# Changing a nanobody against an anti-sigma factor antagonist

A glutamate at the end of a helix stands out in this site on an anti-sigma factor antagonist from Streptomycetaceae. Aromatic side chains of the starting nanobody gather around it, while the nanobody's CDR2 loop pairs, backbone to backbone, with a nearby target strand.

Target sequence: MSTLGINVSEAPPRTTIALTGELDLETCPQVTTVTDELRLRGTTLRVDLSGVTFIGSTSLNMLLSLRLRAEAEGGTLELTGLQHQAERVLALTGTRDLFRILPSVPPVAPGVVGACC

Starting nanobody: EVQLQASGGGLVQAGGSLRLSCAASGRDAGNHNFAWFRQAPGKEREFVTAIYAGINAQSYTDSVKGRFTISRDNAKNTVYLEMNSLKPEDTAVYYCATTPAGRRFYRSEASDYDYWGQGTQVTVSS

Structure prediction before any mutation:
Amino acid sequence: MSTLGINVSEAPPRTTIALTGELDLETCPQVTTVTDELRLRGTTLRVDLSGVTFIGSTSLNMLLSLRLRAEAEGGTLELTGLQHQAERVLALTGTRDLFRILPSVPPVAPGVVGACC
Amino acid sequence: EVQLQASGGGLVQAGGSLRLSCAASGRDAGNHNFAWFRQAPGKEREFVTAIYAGINAQSYTDSVKGRFTISRDNAKNTVYLEMNSLKPEDTAVYYCATTPAGRRFYRSEASDYDYWGQGTQVTVSS
Repeated sequence: MSTLGINVSEAPPRTTIALTGELDLETCPQVTTVTDELRLRGTTLRVDLSGVTFIGSTSLNMLLSLRLRAEAEGGTLELTGLQHQAERVLALTGTRDLFRILPSVPPVAPGVVGACC
Repeated sequence: EVQLQASGGGLVQAGGSLRLSCAASGRDAGNHNFAWFRQAPGKEREFVTAIYAGINAQSYTDSVKGRFTISRDNAKNTVYLEMNSLKPEDTAVYYCATTPAGRRFYRSEASDYDYWGQGTQVTVSS
């Protein structure tokens, strides 16, 4: 049985949903249950995928539907914390440009001097 | 139809911890979403946290995230709020509230909750 943890943090005008675990056919409806109870008008909904190591067609479709709903209600959807596999799926499906994606915090290499990354 | 009894408040020094309990009784209490709200003197009641029935989902206002944890014991029909790293700003009367699962509602909106417990006082001294 797939498991998913959903943690919502509300800091108007932003709401962050942190997902941890498996995001698949069995668990995506749980995300929809939570997001259906959010008022999105005038807000930024941020979905944090840093706890999700793998996405497929079901989770991509859920994210696309959520983006469409956010736009229809006058809000926005952001994604953050995409891991390598998720980045690759968005690139290969041609859907990356449909999302507002926040840059990952770059890893701090030992010995790095200055502010660049 | 659902009765809620909140308990566990008290006086604690800043940096301390408390655990609040909200015991639910009545038909179908296990199929309800639960929330904690709080009201400081001279302020409106504000949303603190919520837990969903039937799924592993919780919501927190940003000011308590990382310090407060909501949990649920379905066998006892009791919801807990573990409060750690308490600050004087957390001083308030804490209320638990509930609404049936599967209804549309905004979880941070107090008027959307059907049943309310009596409050329990939390006081955090500096």

That glutamate is Glu37, with each chain numbered sequentially rather than by an antibody scheme. All structures and binding effects here are computed, not measured. Each variant makes one change to the parent sequence, the best design so far.

## Asn33His

What does histidine do at position 33 of the binder's CDR1?

Predicted binding stays about the same. Asparagine only grazes target Glu37, whereas histidine rests against it and forms a hydrogen bond. Binder Tyr52 loses its own hold on that glutamate, so gains and losses may cancel.

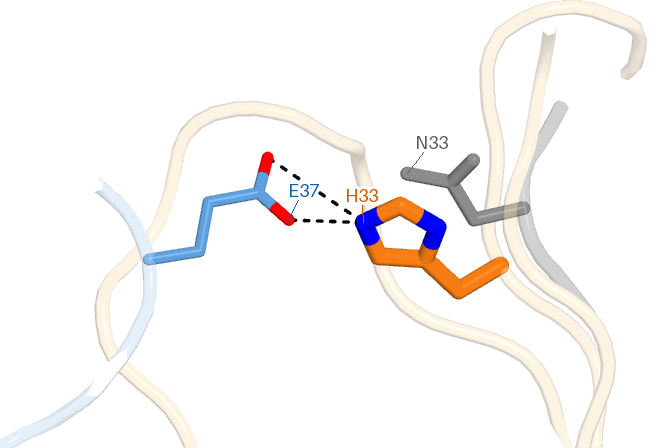
Asn33His is shown with the old side chain in gray, the new one in orange and target Glu37 in blue. Dashes in these pictures mark polar contacts in a single prediction; the text follows the consensus of the predictions, so the two can differ.

## Asn56Ser

How does serine compare with asparagine at CDR2 position 56?

This variant is predicted to bind more weakly. The backbone hydrogen bond with target Ile6 survives, but contact with target Gly5 disappears, suggesting that serine is too short to lie along the strand as asparagine does.

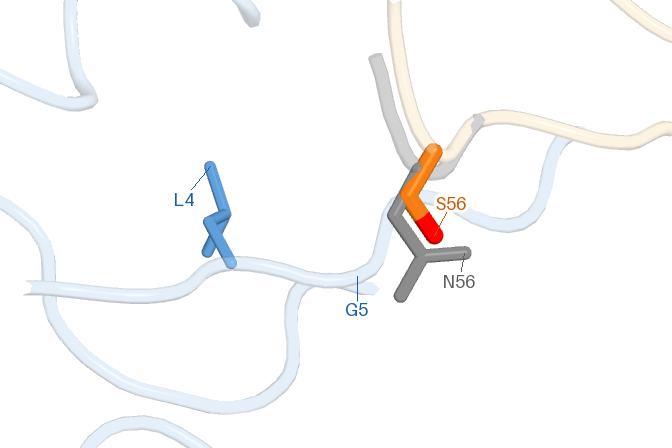
Asn56Ser appears beside target Leu4 and Gly5.

## Ser59Phe

What if phenylalanine replaces Ser59 in CDR2?

The change makes little difference to predicted binding. The ring keeps serine's contact with target Val8 and also reaches Val34, but this extra nonpolar contact brings no evident benefit, and serine stays.

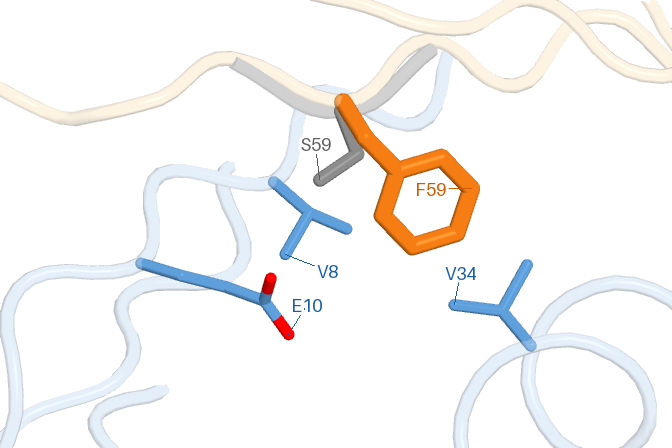
Ser59Phe is drawn with target Val8, Glu10 and Val34.

## Asn33Tyr

How does tyrosine fare at CDR1 position 33?

The nanobody is predicted to bind more weakly. Like asparagine, tyrosine hardly meets target Glu37, and binder Tyr52 loses its hydrogen bond to that residue. Unlike histidine, it supplies no replacement bond, which may explain the difference.

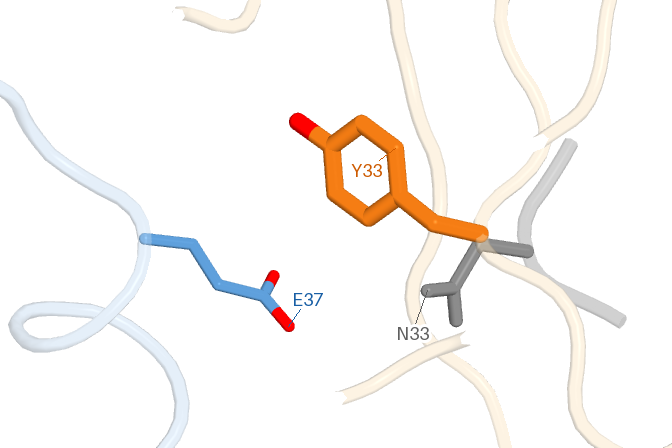
Asn33Tyr is shown near target Glu37.

## Gln58Leu

What follows when CDR2 Gln58 becomes leucine?

Weaker binding is predicted. Both residues make backbone hydrogen bonds with target Ile6 and Val8, so the cost may be indirect: binder Tyr60 loses contact with target Asn7, and binder Arg104 comes near the similarly charged target Arg69.

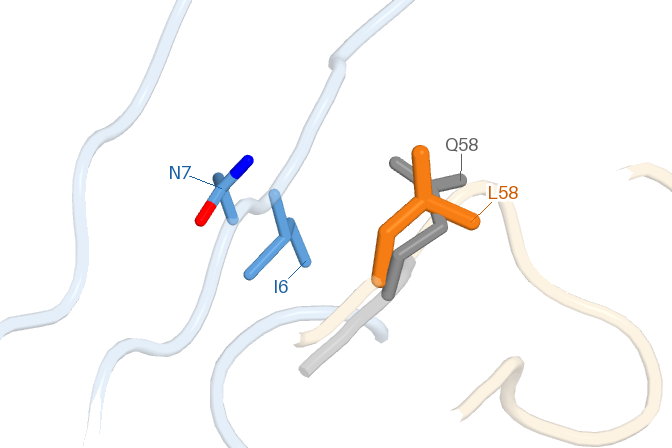
Gln58Leu appears with target Ile6 and Asn7.

## Ser108Glu

What is the effect of glutamate in place of Ser108 in CDR3?

The variant is predicted to bind far more weakly. Serine merely brushes target Glu10, while glutamate puts another negative charge beside it. Repulsion is the likely cause.

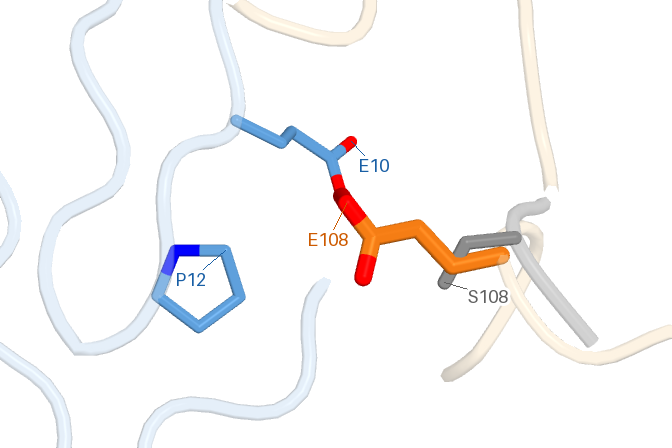
Ser108Glu is shown with target Glu10 and Pro12.

## Ile55Ser

What happens when serine replaces Ile55 in CDR2?

Predicted binding is much weaker. Isoleucine lies against Gln30 and Thr33 on the target helix, a fit that a small polar side chain probably cannot supply. The variant cannot be placed reliably on the target, so its contacts are uncertain.

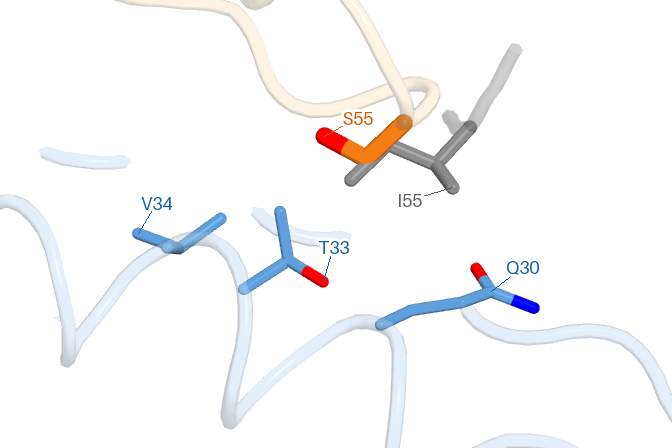
Ile55Ser is drawn with target Gln30, Thr33 and Val34.

## Tyr52Asn

How does the binder respond to asparagine in place of CDR2 Tyr52?

It is expected to bind far more weakly. Tyrosine leans on target Val34 and Glu37 and hydrogen-bonds to the latter, while asparagine makes no lasting contact. CDR3 contacts rearrange, apparently without making up for the missing ring.

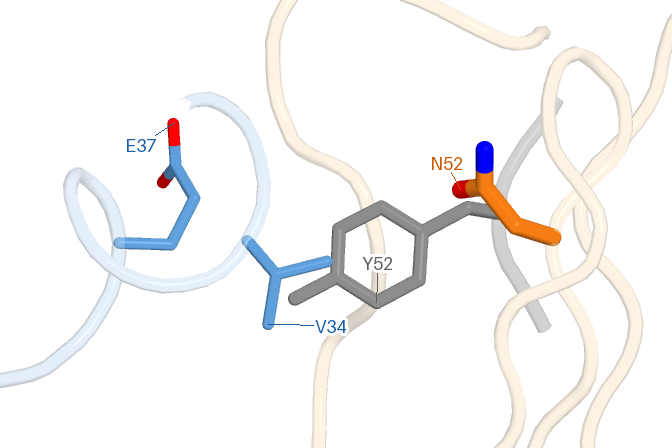
Tyr52Asn appears beside target Val34 and Glu37.

## Arg103Gly

What comes of changing CDR3 Arg103 to glycine?

This variant is predicted to bind more tightly and becomes the parent sequence. Both residues only skim target Glu37, so the contacts do not explain the gain. Glycine may let the loop adopt a more comfortable shape.

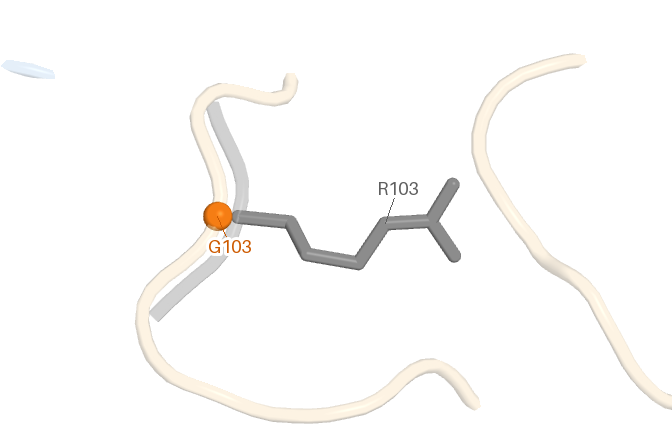
Arg103Gly is shown with no target residue close enough to draw.

## Arg107Val

What does valine do in place of Arg107, also in CDR3?

Tighter binding is predicted, and the change is carried forward. Arginine's salt bridge with target Glu10 and contact with Leu38 give way to a backbone hydrogen bond with target Glu37. Binder Asn33 also gains a hydrogen bond to Glu37, so a better fit around this glutamate may outweigh the lost charge pair.

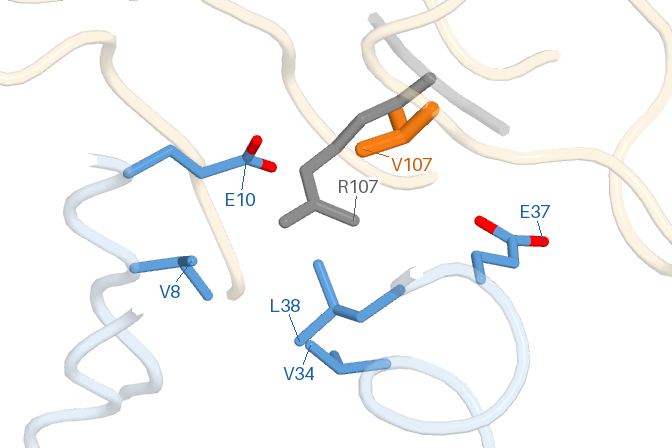
Arg107Val is drawn with target Val8, Glu10, Val34, Glu37 and Leu38.

## Ile55Val

How does valine compare with isoleucine at CDR2 position 55?

With valine the nanobody is predicted to bind more tightly, so this change joins the parent sequence. Contact with target Gln30 and Thr33 persists, and binder Arg104 gains a hydrogen bond to the backbone of target Asp36. Taken with the serine variant, this suggests that the helix suits a compact side chain, provided it is nonpolar.

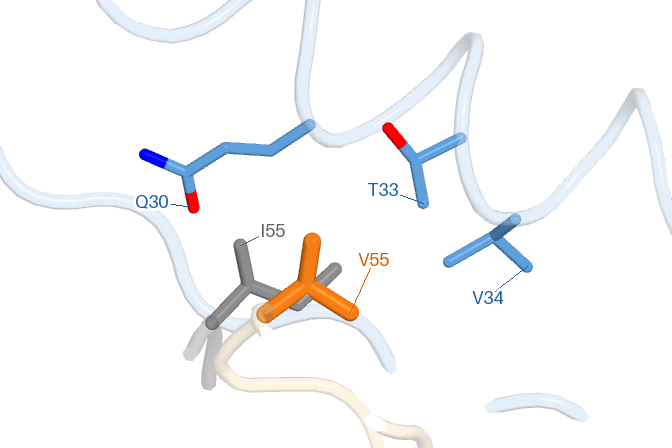
Ile55Val appears with target Gln30, Thr33 and Val34.

## Asn56Asp

What if CDR2 Asn56 becomes aspartate?

The variant is predicted to bind more weakly. In the current parent sequence, asparagine hydrogen-bonds to the backbone of target Leu4 and Ile6. Aspartate only grazes Ile6, and neighboring bonds along the strand are lost too. The amide probably matters, since aspartate cannot donate a side-chain hydrogen bond and serine has less reach.

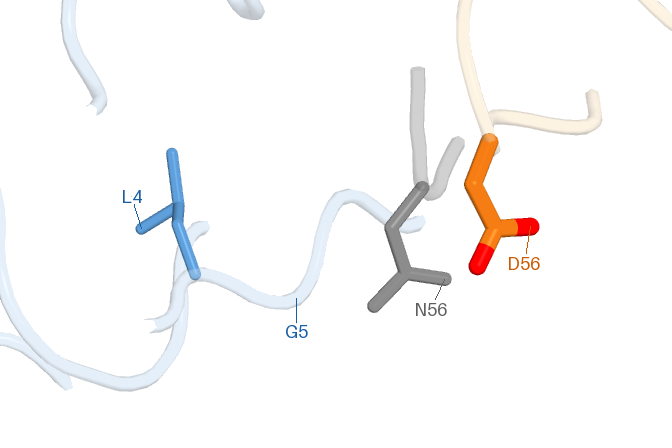
Asn56Asp is shown beside target Leu4 and Gly5.

## Tyr52Gln

How does glutamine fare at CDR2 position 52?

Far weaker binding is predicted. Tyrosine now rests on target Val8 and Val34, and glutamine trades those contacts for a hydrogen bond to target Glu37. Both amide replacements fare badly, which points to the ring's broad surface as the important feature.

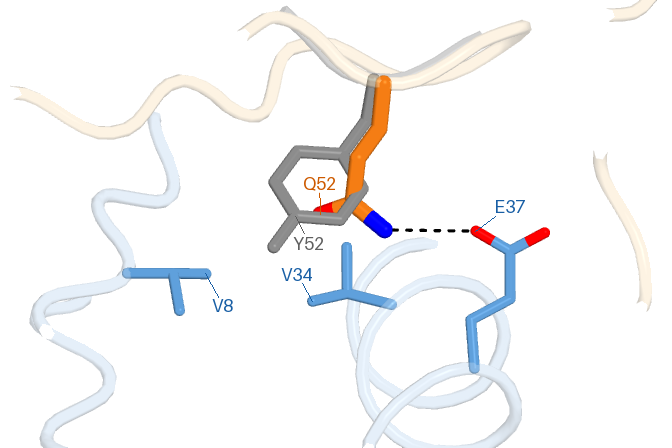
Tyr52Gln is drawn with target Val8, Val34 and Glu37.

## Ser59Met

What happens with methionine in place of CDR2 Ser59?

The nanobody is predicted to bind much more weakly. Serine touches target Val8 and hydrogen-bonds to its backbone. Methionine loses that bond while spreading across target Val8, Glu10 and Leu38, and the binder shifts, parting its Tyr52 from target Val8. Phenylalanine is tolerated in the starting design, so bulk alone is an unlikely explanation; the current arrangement may depend on serine's hydrogen bond.

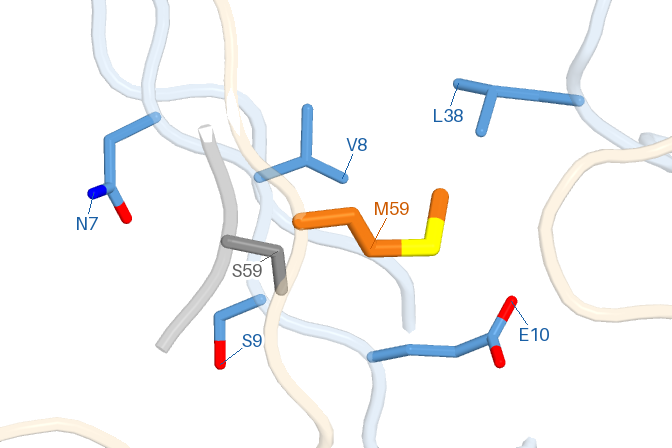
Ser59Met appears with target Asn7, Val8, Ser9, Glu10 and Leu38.

## Phe105His

What does histidine do in place of CDR3 Phe105?

Predicted binding is essentially unchanged, and the parent sequence keeps phenylalanine. Either ring lies against target Glu37, though the variant loses the backbone hydrogen bond there. The binder settles differently, and new backbone bonds from its framework Tyr60 to target Val8 and Glu10 may offset the losses.

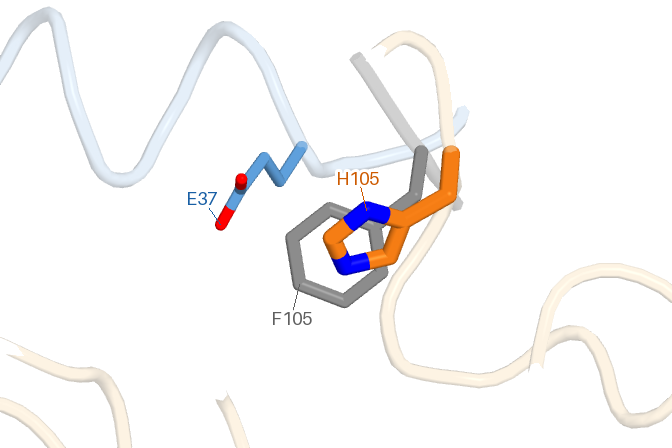
Phe105His is shown with target Glu37, the old binder overlaid on the new pose.

## What the target wants from a binder

The best design combines Ile55Val, Arg103Gly and Arg107Val. It is predicted to bind far more tightly than the starting nanobody, and its interface is modelled with confidence.

Final sequence: EVQLQASGGGLVQAGGSLRLSCAASGRDAGNHNFAWFRQAPGKEREFVTAIYAGVNAQSYTDSVKGRFTISRDNAKNTVYLEMNSLKPEDTAVYYCATTPAGGRFYVSEASDYDYWGQGTQVTVSS

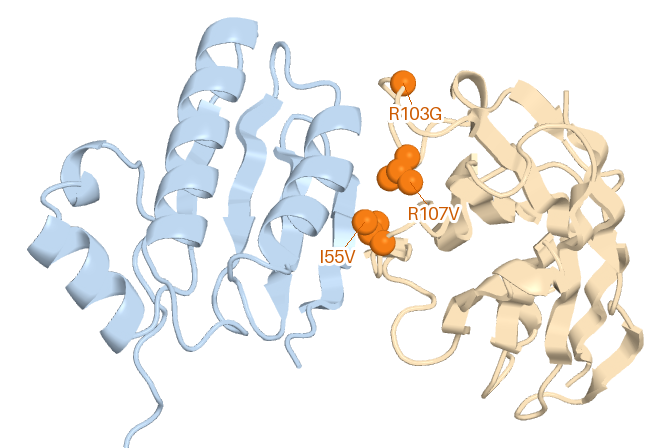
The whole final complex shows the target in pale blue, the binder in pale orange and the side chains that differ from the start as orange spheres.

The predictions favor a CDR2 that pairs with the target strand while also covering the helix. That calls for an aromatic ring at binder position 52 against target Val8 and Val34, and a compact nonpolar residue at 55 against target Gln30 and Thr33. A neutral amide at binder position 56 and serine at 59 bond to the target backbone, and glutamine is preferred to leucine at 58.

In CDR3, they favor glycine at 103 and valine at 107 over arginine, with either phenylalanine or histidine at 105. In the final model, target Glu37 is held by binder Asn33 and the backbone of Gly102 and Phe105, while binder Val107 and Ser108 engage target Glu10. Salt bridges join binder Arg104 to target Glu73 and binder Asp112 to target Arg39.

The predictions argue against negative charge at binder positions 56 and 108, smaller polar replacements at 52 and 55, tyrosine at 33 and methionine at 59.